Substitutions in a nanobody modelled against an actinomycete response regulator

The starting design is a 126-residue nanobody (VHH) that takes up no reliable position on its target when the two are modelled together. The target is a response regulator transcription factor from Actinomycetes, and the sequence used may represent a single domain. Every structure and binding effect described here is computed, not measured.

Target sequence: PGAALTARELEVLALVAEGRTNDEIAHELFLSRATVKTHLVHVYDKLGAPSRTAAVAEARRRGLLRG

Starting nanobody: QVQLVESGGGLVQAGDSLRLSCAASGRTFSRYDMGWFRQALGKEREFVAVIRGGSGSTYYTDSVKGRFTISRDNAKNTVYLQMNSLKPEDTAVYYCARGPPNVNVGARQKETYFYWGQGTQVTVSS

A model of the two together, with the target as the first chain:
Amino acid sequence: PGAALTARELEVLALVAEGRTNDEIAHELFLSRATVKTHLVHVYDKLGAPSRTAAVAEARRRGLLRG
Amino acid sequence: QVQLVESGGGLVQAGDSLRLSCAASGRTFSRYDMGWFRQALGKEREFVAVIRGGSGSTYYTDSVKGRFTISRDNAKNTVYLQMNSLKPEDTAVYYCARGPPNVNVGARQKETYFYWGQGTQVTVSS
């Protein structure tokens, strides 16, 4: 609860906020799709967010992401 | 794979200039924040400068403002650090780092950066 995002988790979240799919993120970062999903589960947990959309909204509310 | 390779370090005298280069591989270079950090012997790696993806806004640690300039060449996937009026206290290994796009806070914190180069030594003698 409230733990800081790791550099990798922040990177994945930033790409989600740009509207990238998990497959696109995996391609961009040279990761498997499964690895991207694992990072997002950790992001959702750390932000207390139940969904992808909620995670982005929460990150913006906290000032982690621009725009 | 994302790889970062620094070059341009060396031994110089106080007052001299050096330009560091960092060649980056990977996709969509222009989107990512690029930073320079340095680590003096026995000290923690510290923030020097960052150039933001997209906007190209730059930020510097106070001790280098007015002396160092970060820039990027997106066509060459390269970021530069022009270091003027070098001082002995600038002696350090300088590291290039790539951060995520669109990060509002933490661009000055080493914990934000996942990708790092191997470093290039800069030694400034008095």

Residues are numbered sequentially along each chain, not by an antibody scheme. All substitutions are in the nanobody. Each candidate is made from, and compared with, the best design so far, called the incumbent.

Arg98Leu + Asn102Gln, both in CDR3, is predicted to be damaging. The pair removes a positive charge and lengthens an amide side chain. Neither the candidate nor the starting design docks convincingly, so no contact can account for the difference, and the starting design remains the incumbent.

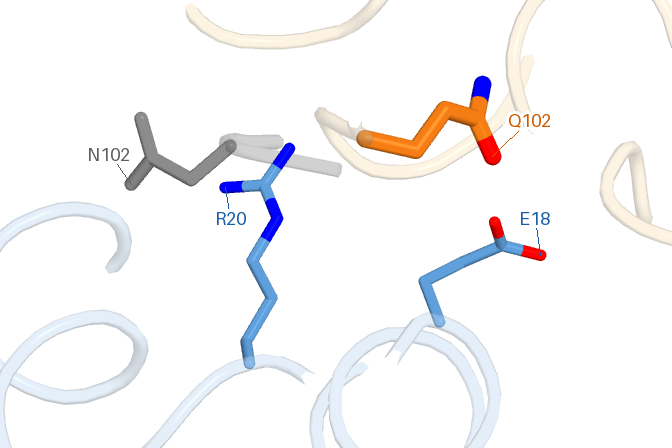
Asn102Gln near target Glu18 and Arg20, with the old binder laid onto the new pose; in all close-ups the old side chain is gray, the new one orange and target residues blue. Here and below, any dashes link polar atoms that lie close in one sampled model; some don't hold up in repeat predictions, and the text doesn't count them.

With Arg27Tyr + Thr28Arg in CDR1 and Phe114Ile in CDR3, computed binding goes up sharply, and a well-defined complex emerges. Nanobody Tyr27 lies against target His27, Glu28 and Phe30. Beside it, Arg28 forms salt bridges with target Glu18 and Glu28, though it also approaches the positive charge of target Arg20. Ile114 rests on the helical target residues Ala7, Arg8 and Glu11. An aromatic ring among other rings and a cation between two carboxylates are plausible sources of the gain, but the three contributions cannot be separated. This candidate becomes the incumbent.

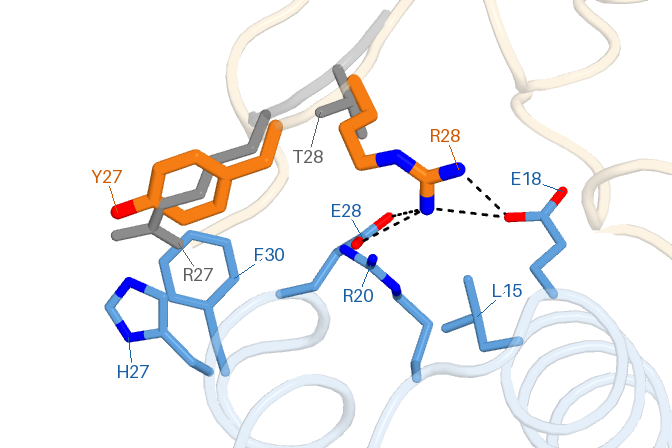
Thr28Arg and Arg27Tyr with target Leu15, Glu18, Arg20, His27, Glu28 and Phe30.

Tyr27Arg + Asn102Val is predicted to be severely damaging. The restored Arg27 keeps the same three target neighbours as tyrosine and adds hydrogen bonds to target His27, including its backbone. Val102 retains the main-chain hydrogen bond with target Arg66 but cannot make the bond that asparagine made to target Glu18, and nanobody Val103 loses contact with target Leu10. Losing the ring or crowding CDR3 with a branched side chain may outweigh the added bonds.

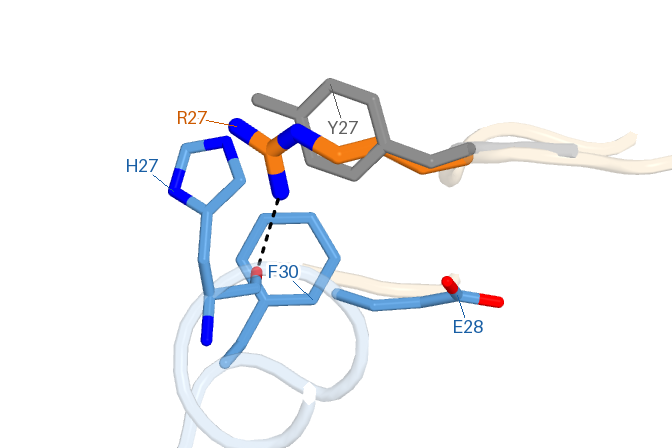
Tyr27Arg with target His27, Glu28 and Phe30.

Under Tyr27Leu + Asn102Ser + Val105Thr, computed binding goes down. Leu27 reaches only target Glu28, giving up His27 and Phe30. In CDR3, Ser102 preserves both hydrogen bonds of asparagine, Thr105 trades target Leu64 for Leu10, and nanobody Pro101 gains contact with target Glu11. The reduced coverage at position 27 is a likely cost, although a hydroxyl at 105 may also be ill suited to leucine surroundings.

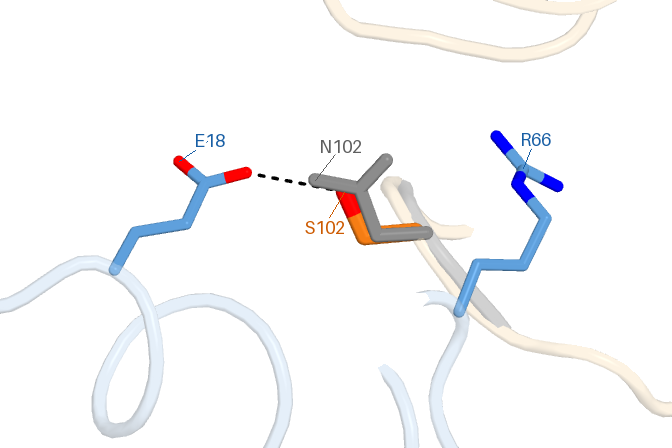
Asn102Ser with target Glu18 and Arg66.

Tyr27Trp + Pro101Leu + Ile114Leu is predicted to be damaging. Tryptophan covers the same target residues as tyrosine. Leu101 keeps the contacts of proline with target Ala14 and Leu15 and extends to Glu18, while Leu114 no longer reaches target Glu11. These modest changes explain little; one possibility is that CDR3 benefits from the rigid proline ring.

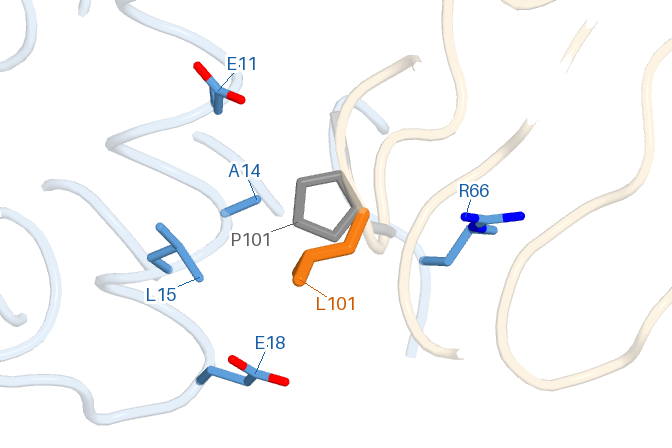
Pro101Leu with target Glu11, Ala14, Leu15, Glu18 and Arg66.

For Gly53Ile + Pro101Ile + Asn102Leu, computed binding goes down steeply, and the nanobody no longer finds a dependable placement. In the incumbent, Gly53 of CDR2 just grazes target Arg66, Pro101 sits on the target helix, and Asn102 bonds to target Glu18 and Arg66. Three bulky hydrophobic side chains may be more than this region can accommodate.

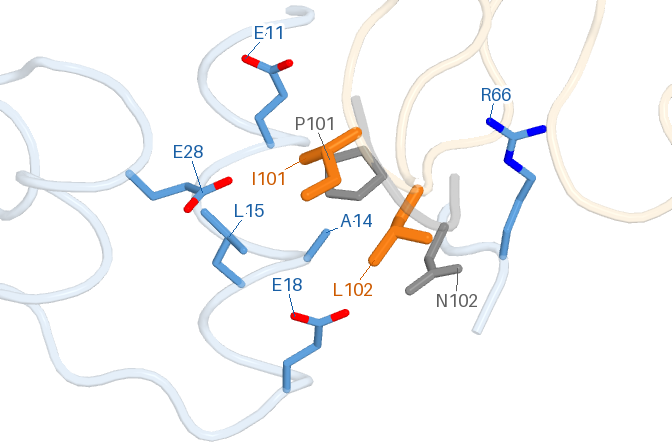
Pro101Ile and Asn102Leu with target Glu11, Ala14, Leu15, Glu18, Glu28 and Arg66.

Pro101Val + Asn102Gln is predicted to be damaging. Like leucine before it, Val101 touches target Ala14, Leu15 and Glu18. Gln102 keeps the main-chain bond with target Arg66 and exchanges the hydrogen bond to Glu18 for another to Arg66. With little contact lost overall, a change in the preferred shape of the loop is a possible cause.

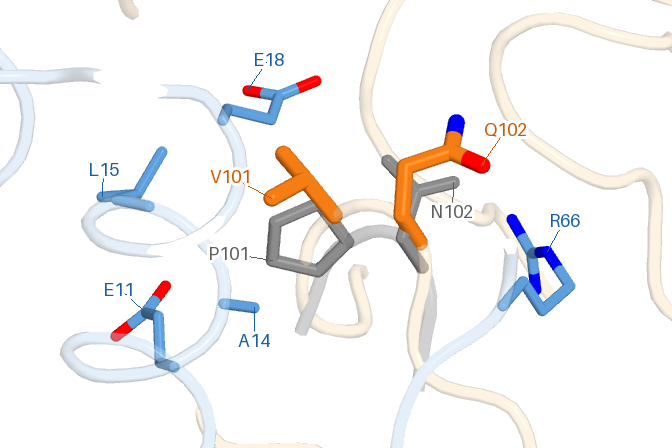
Pro101Val and Asn102Gln with target Glu11, Ala14, Leu15, Glu18 and Arg66.

Asp33Lys + Pro101Trp + Asn104Ile is predicted to be highly damaging, and the binding geometry becomes uncertain. Asp33 in CDR1 forms a salt bridge with target Arg66 in the incumbent, so lysine would replace attraction with repulsion. Asn104 in CDR3 hydrogen-bonds to the backbone of target Gly63 and Leu64 and lies along Leu64, Leu65 and Arg66; isoleucine has no polar side chain to offer there. Tryptophan is also much larger than proline. Any of the three could disrupt the complex.

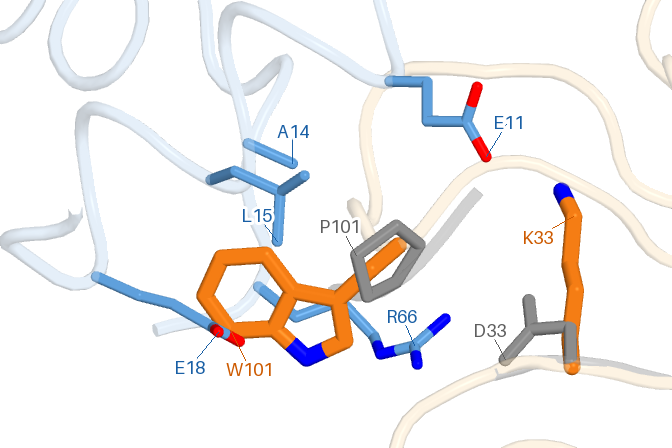
Pro101Trp and Asp33Lys, with the variant laid onto the earlier design's pose, near target Glu11, Ala14, Leu15, Glu18 and Arg66.

With Gly26Leu + Tyr113Met + Ile114Leu, computed binding goes down substantially. Gly26 in CDR1 and Tyr113 in CDR3 only brush target Phe30 and Ala7, respectively, and their replacements make no lasting contact. Leu114 keeps the partners of isoleucine. The more telling changes occur nearby: nanobody Tyr115 loses both its hydrogen bond and its packing with target Glu11, and nanobody Arg98 comes close to the like-charged target Arg8. The substitutions may therefore act indirectly, by displacing the base of CDR3.

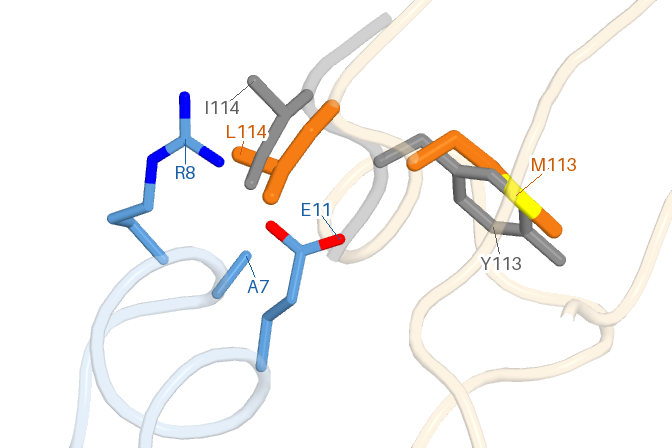
Ile114Leu and Tyr113Met with target Ala7, Arg8 and Glu11.

Asn102Gly is predicted to be advantageous. Glycine gives up the hydrogen bond to target Glu18 and keeps the main-chain bond with target Arg66. Because this substitution stands alone, it shows that the asparagine side chain is dispensable in the model, which also weakens the lost Glu18 bond as an explanation for earlier setbacks. The contacts do not explain the gain, but glycine may let the loop turn with less strain or crowding. This candidate becomes the incumbent.

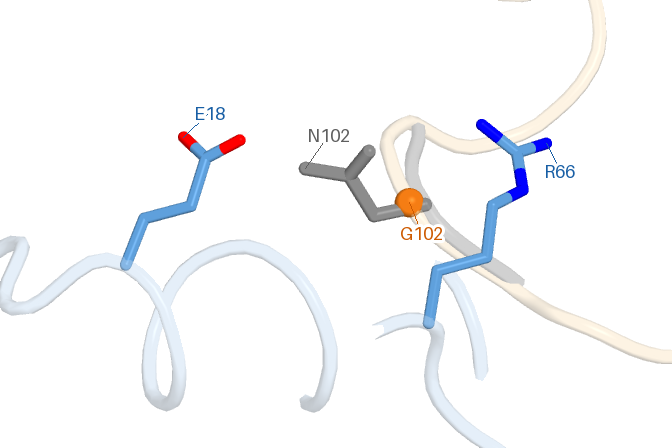
Asn102Gly with target Glu18 and Arg66.

Ala107Ile + Arg108Tyr is predicted to be tolerated, leaving computed binding about the same. Neither CDR3 position engages the target consistently before or after, which may be why such different side chains are accepted. Nanobody Asn104 loses its packing against target Leu64 without evident cost. The incumbent is retained.

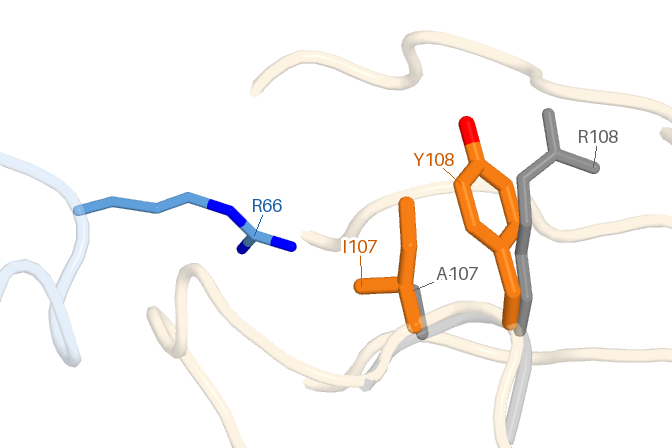
Ala107Ile and Arg108Tyr with target Arg66.

For Arg52Met + Tyr115Leu, computed binding goes down. Met52 in CDR2 stays against target Arg66 while removing the like charge that arginine placed beside it. Leu115, however, falls away from the target, forfeiting the hydrogen bonds of tyrosine to Arg8 and Glu11 and its packing against Glu11. Other nanobody contacts shift: Val105 replaces Val103 at target Leu10, Asn104 swaps packing against target Leu65 for a bond to its backbone, and Ile114 leaves target Glu11. The missing tyrosine is the likelier cause and could mask a benefit at position 52.

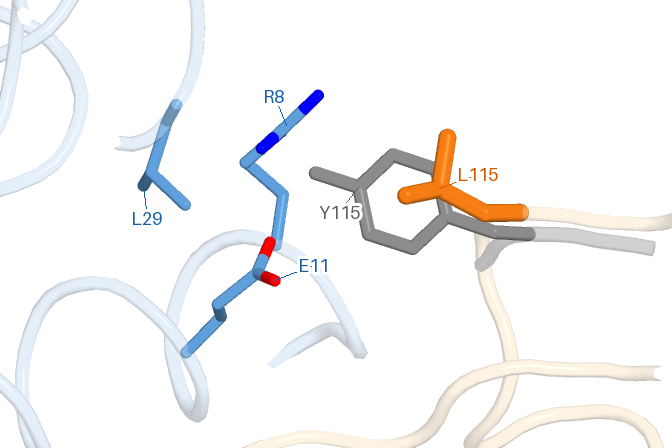
Tyr115Leu with target Arg8, Glu11 and Leu29.

Tyr27Val + Gly53Trp + Thr112Ile is predicted to be strongly damaging, with no trustworthy docking remaining. Valine is probably too short to span target His27, Glu28 and Phe30 as tyrosine does. Tryptophan adds great bulk where glycine skims target Arg66, and Thr112 in CDR3 had only a marginal contact with target Ala7. Both candidates that enlarge Gly53 lose their placement, though neither tests that change alone.

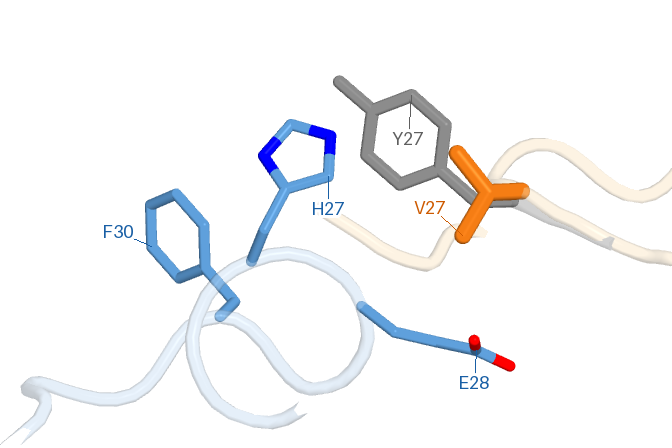
Tyr27Val with target His27, Glu28 and Phe30.

With Tyr27Asn + Arg28Pro + Tyr32Gln, computed binding goes down drastically, and the model cannot settle on a complex. All three original CDR1 residues contact target Glu28: Tyr27 by packing, Arg28 through a salt bridge, and Tyr32 through a hydrogen bond and packing. Proline also removes the charge that paired with target Glu18. Stripping two rings and a cation from one patch probably dismantles this anchor.

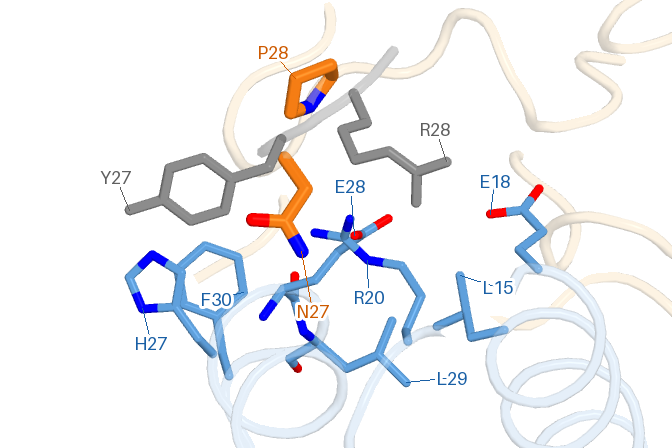
Arg28Pro and Tyr27Asn, with the variant laid onto the earlier design's pose, near target Leu15, Glu18, Arg20, His27, Glu28, Leu29 and Phe30.

Tyr115Pro is predicted to be severely damaging, and this change alone leaves the nanobody without a defined binding mode. Proline cannot reproduce the hydrogen bonds of tyrosine to target Arg8 and Glu11. Leucine also lacks those bonds, yet its candidate stayed docked, so proline may additionally distort the backbone where CDR3 rejoins the framework.

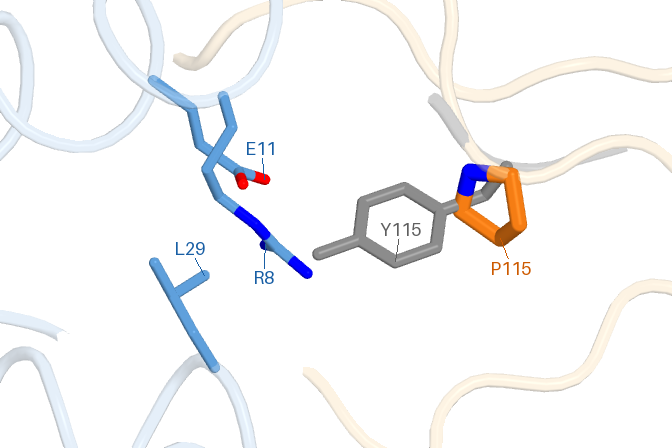
Tyr115Pro, with the variant laid onto the earlier design's pose, near target Arg8, Glu11 and Leu29.

Under Arg52Leu + Ala107Ile, computed binding goes up. Leu52 keeps the contact with target Arg66 without setting one positive charge against another. Ile107 now lightly touches the same arginine, and nanobody Val105 gains contact with target Leu10. Relief of repulsion is a reasonable reading, since Ala107Ile brought no net gain alongside Arg108Tyr and the methionine at 52 was accompanied by the loss of Tyr115. Neither substitution is tested alone, however. This candidate becomes the incumbent.

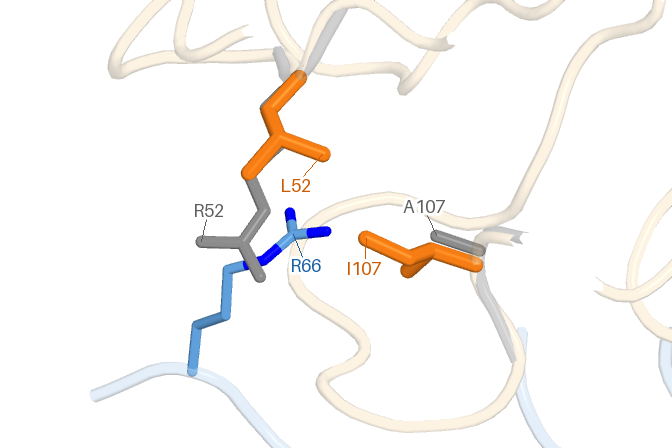
Arg52Leu and Ala107Ile with target Arg66.

Leu52Glu + Asn104Pro + Val105Asp is predicted to be highly damaging. Glu52 gains a salt bridge with target Arg66. Pro104 still lies along the target loop, but lacks both a side-chain amide and a backbone NH, and the hydrogen bonds to target Gly63 and Leu64 disappear. Asp105 abandons target Leu10 and Leu64 and makes only glancing contact with Gly63. The new ion pair apparently cannot repay the lost backbone bonds and hydrophobic contact.

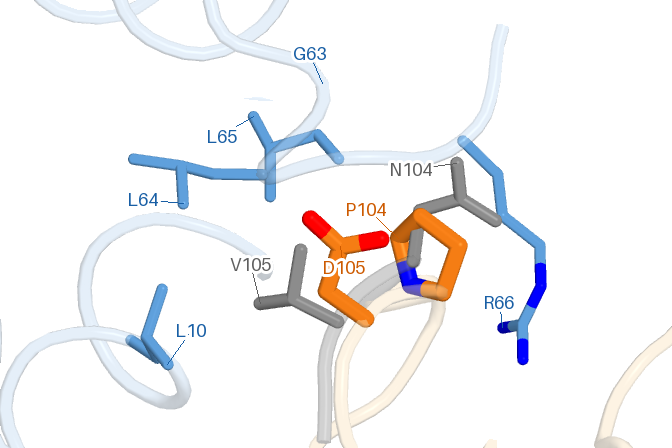
Asn104Pro and Val105Asp with target Leu10, Gly63, Leu64, Leu65 and Arg66.

The best design overall is thus the incumbent carrying Arg27Tyr + Thr28Arg + Arg52Leu + Asn102Gly + Ala107Ile + Phe114Ile. Its predicted binding is far better than that of the start, and its interface is modelled with confidence.

Final nanobody: QVQLVESGGGLVQAGDSLRLSCAASGYRFSRYDMGWFRQALGKEREFVAVILGGSGSTYYTDSVKGRFTISRDNAKNTVYLQMNSLKPEDTAVYYCARGPPGVNVGIRQKETYIYWGQGTQVTVSS

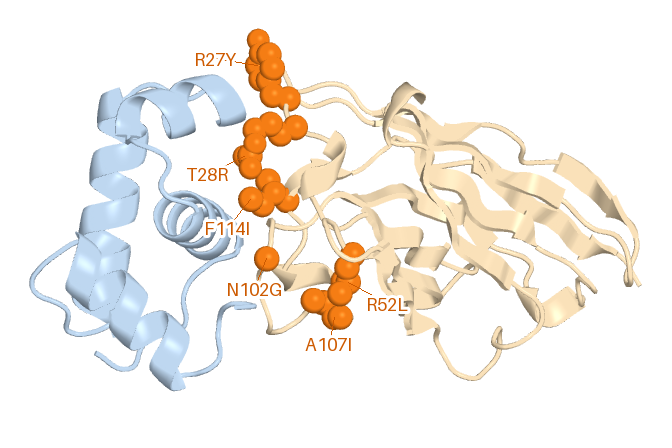
The whole final complex, with the target pale blue, the nanobody pale orange and the side chains that differ from the start as orange spheres.

Taken together, the predictions favor a nanobody that combines rings and positive charges in CDR1 with a closely fitted CDR3. Tyrosine at 27 covers target His27, Glu28 and Phe30, with framework Val2 also touching Phe30. Nanobody Arg28 pairs with target Glu18 and Glu28, supported by Arg31 at the former and Tyr32 at the latter. Around target Ala7, Arg8 and Glu11, the favored nanobody residues are a hydrogen-bonding tyrosine at 115, isoleucine at 114, and Arg98 and Pro100 against Glu11.

Within CDR3, the predictions favor proline at 101 against target Ala14 and Leu15, glycine at 102, asparagine at 104 for bonding to the backbone of target Gly63 and Leu64, and valines at 103 and 105 for the nearby target leucines. Target Arg66 is best met by main-chain bonds from nanobody positions 102 and 103, an acid at 33 and an uncharged, hydrophobic side chain at 52. The models argue against proline at 115 and, less certainly because those substitutions came in groups, against bulk at 53, replacement of Tyr27 or Pro101, proline at 104, charge at 105 and added cations beside target Arg66.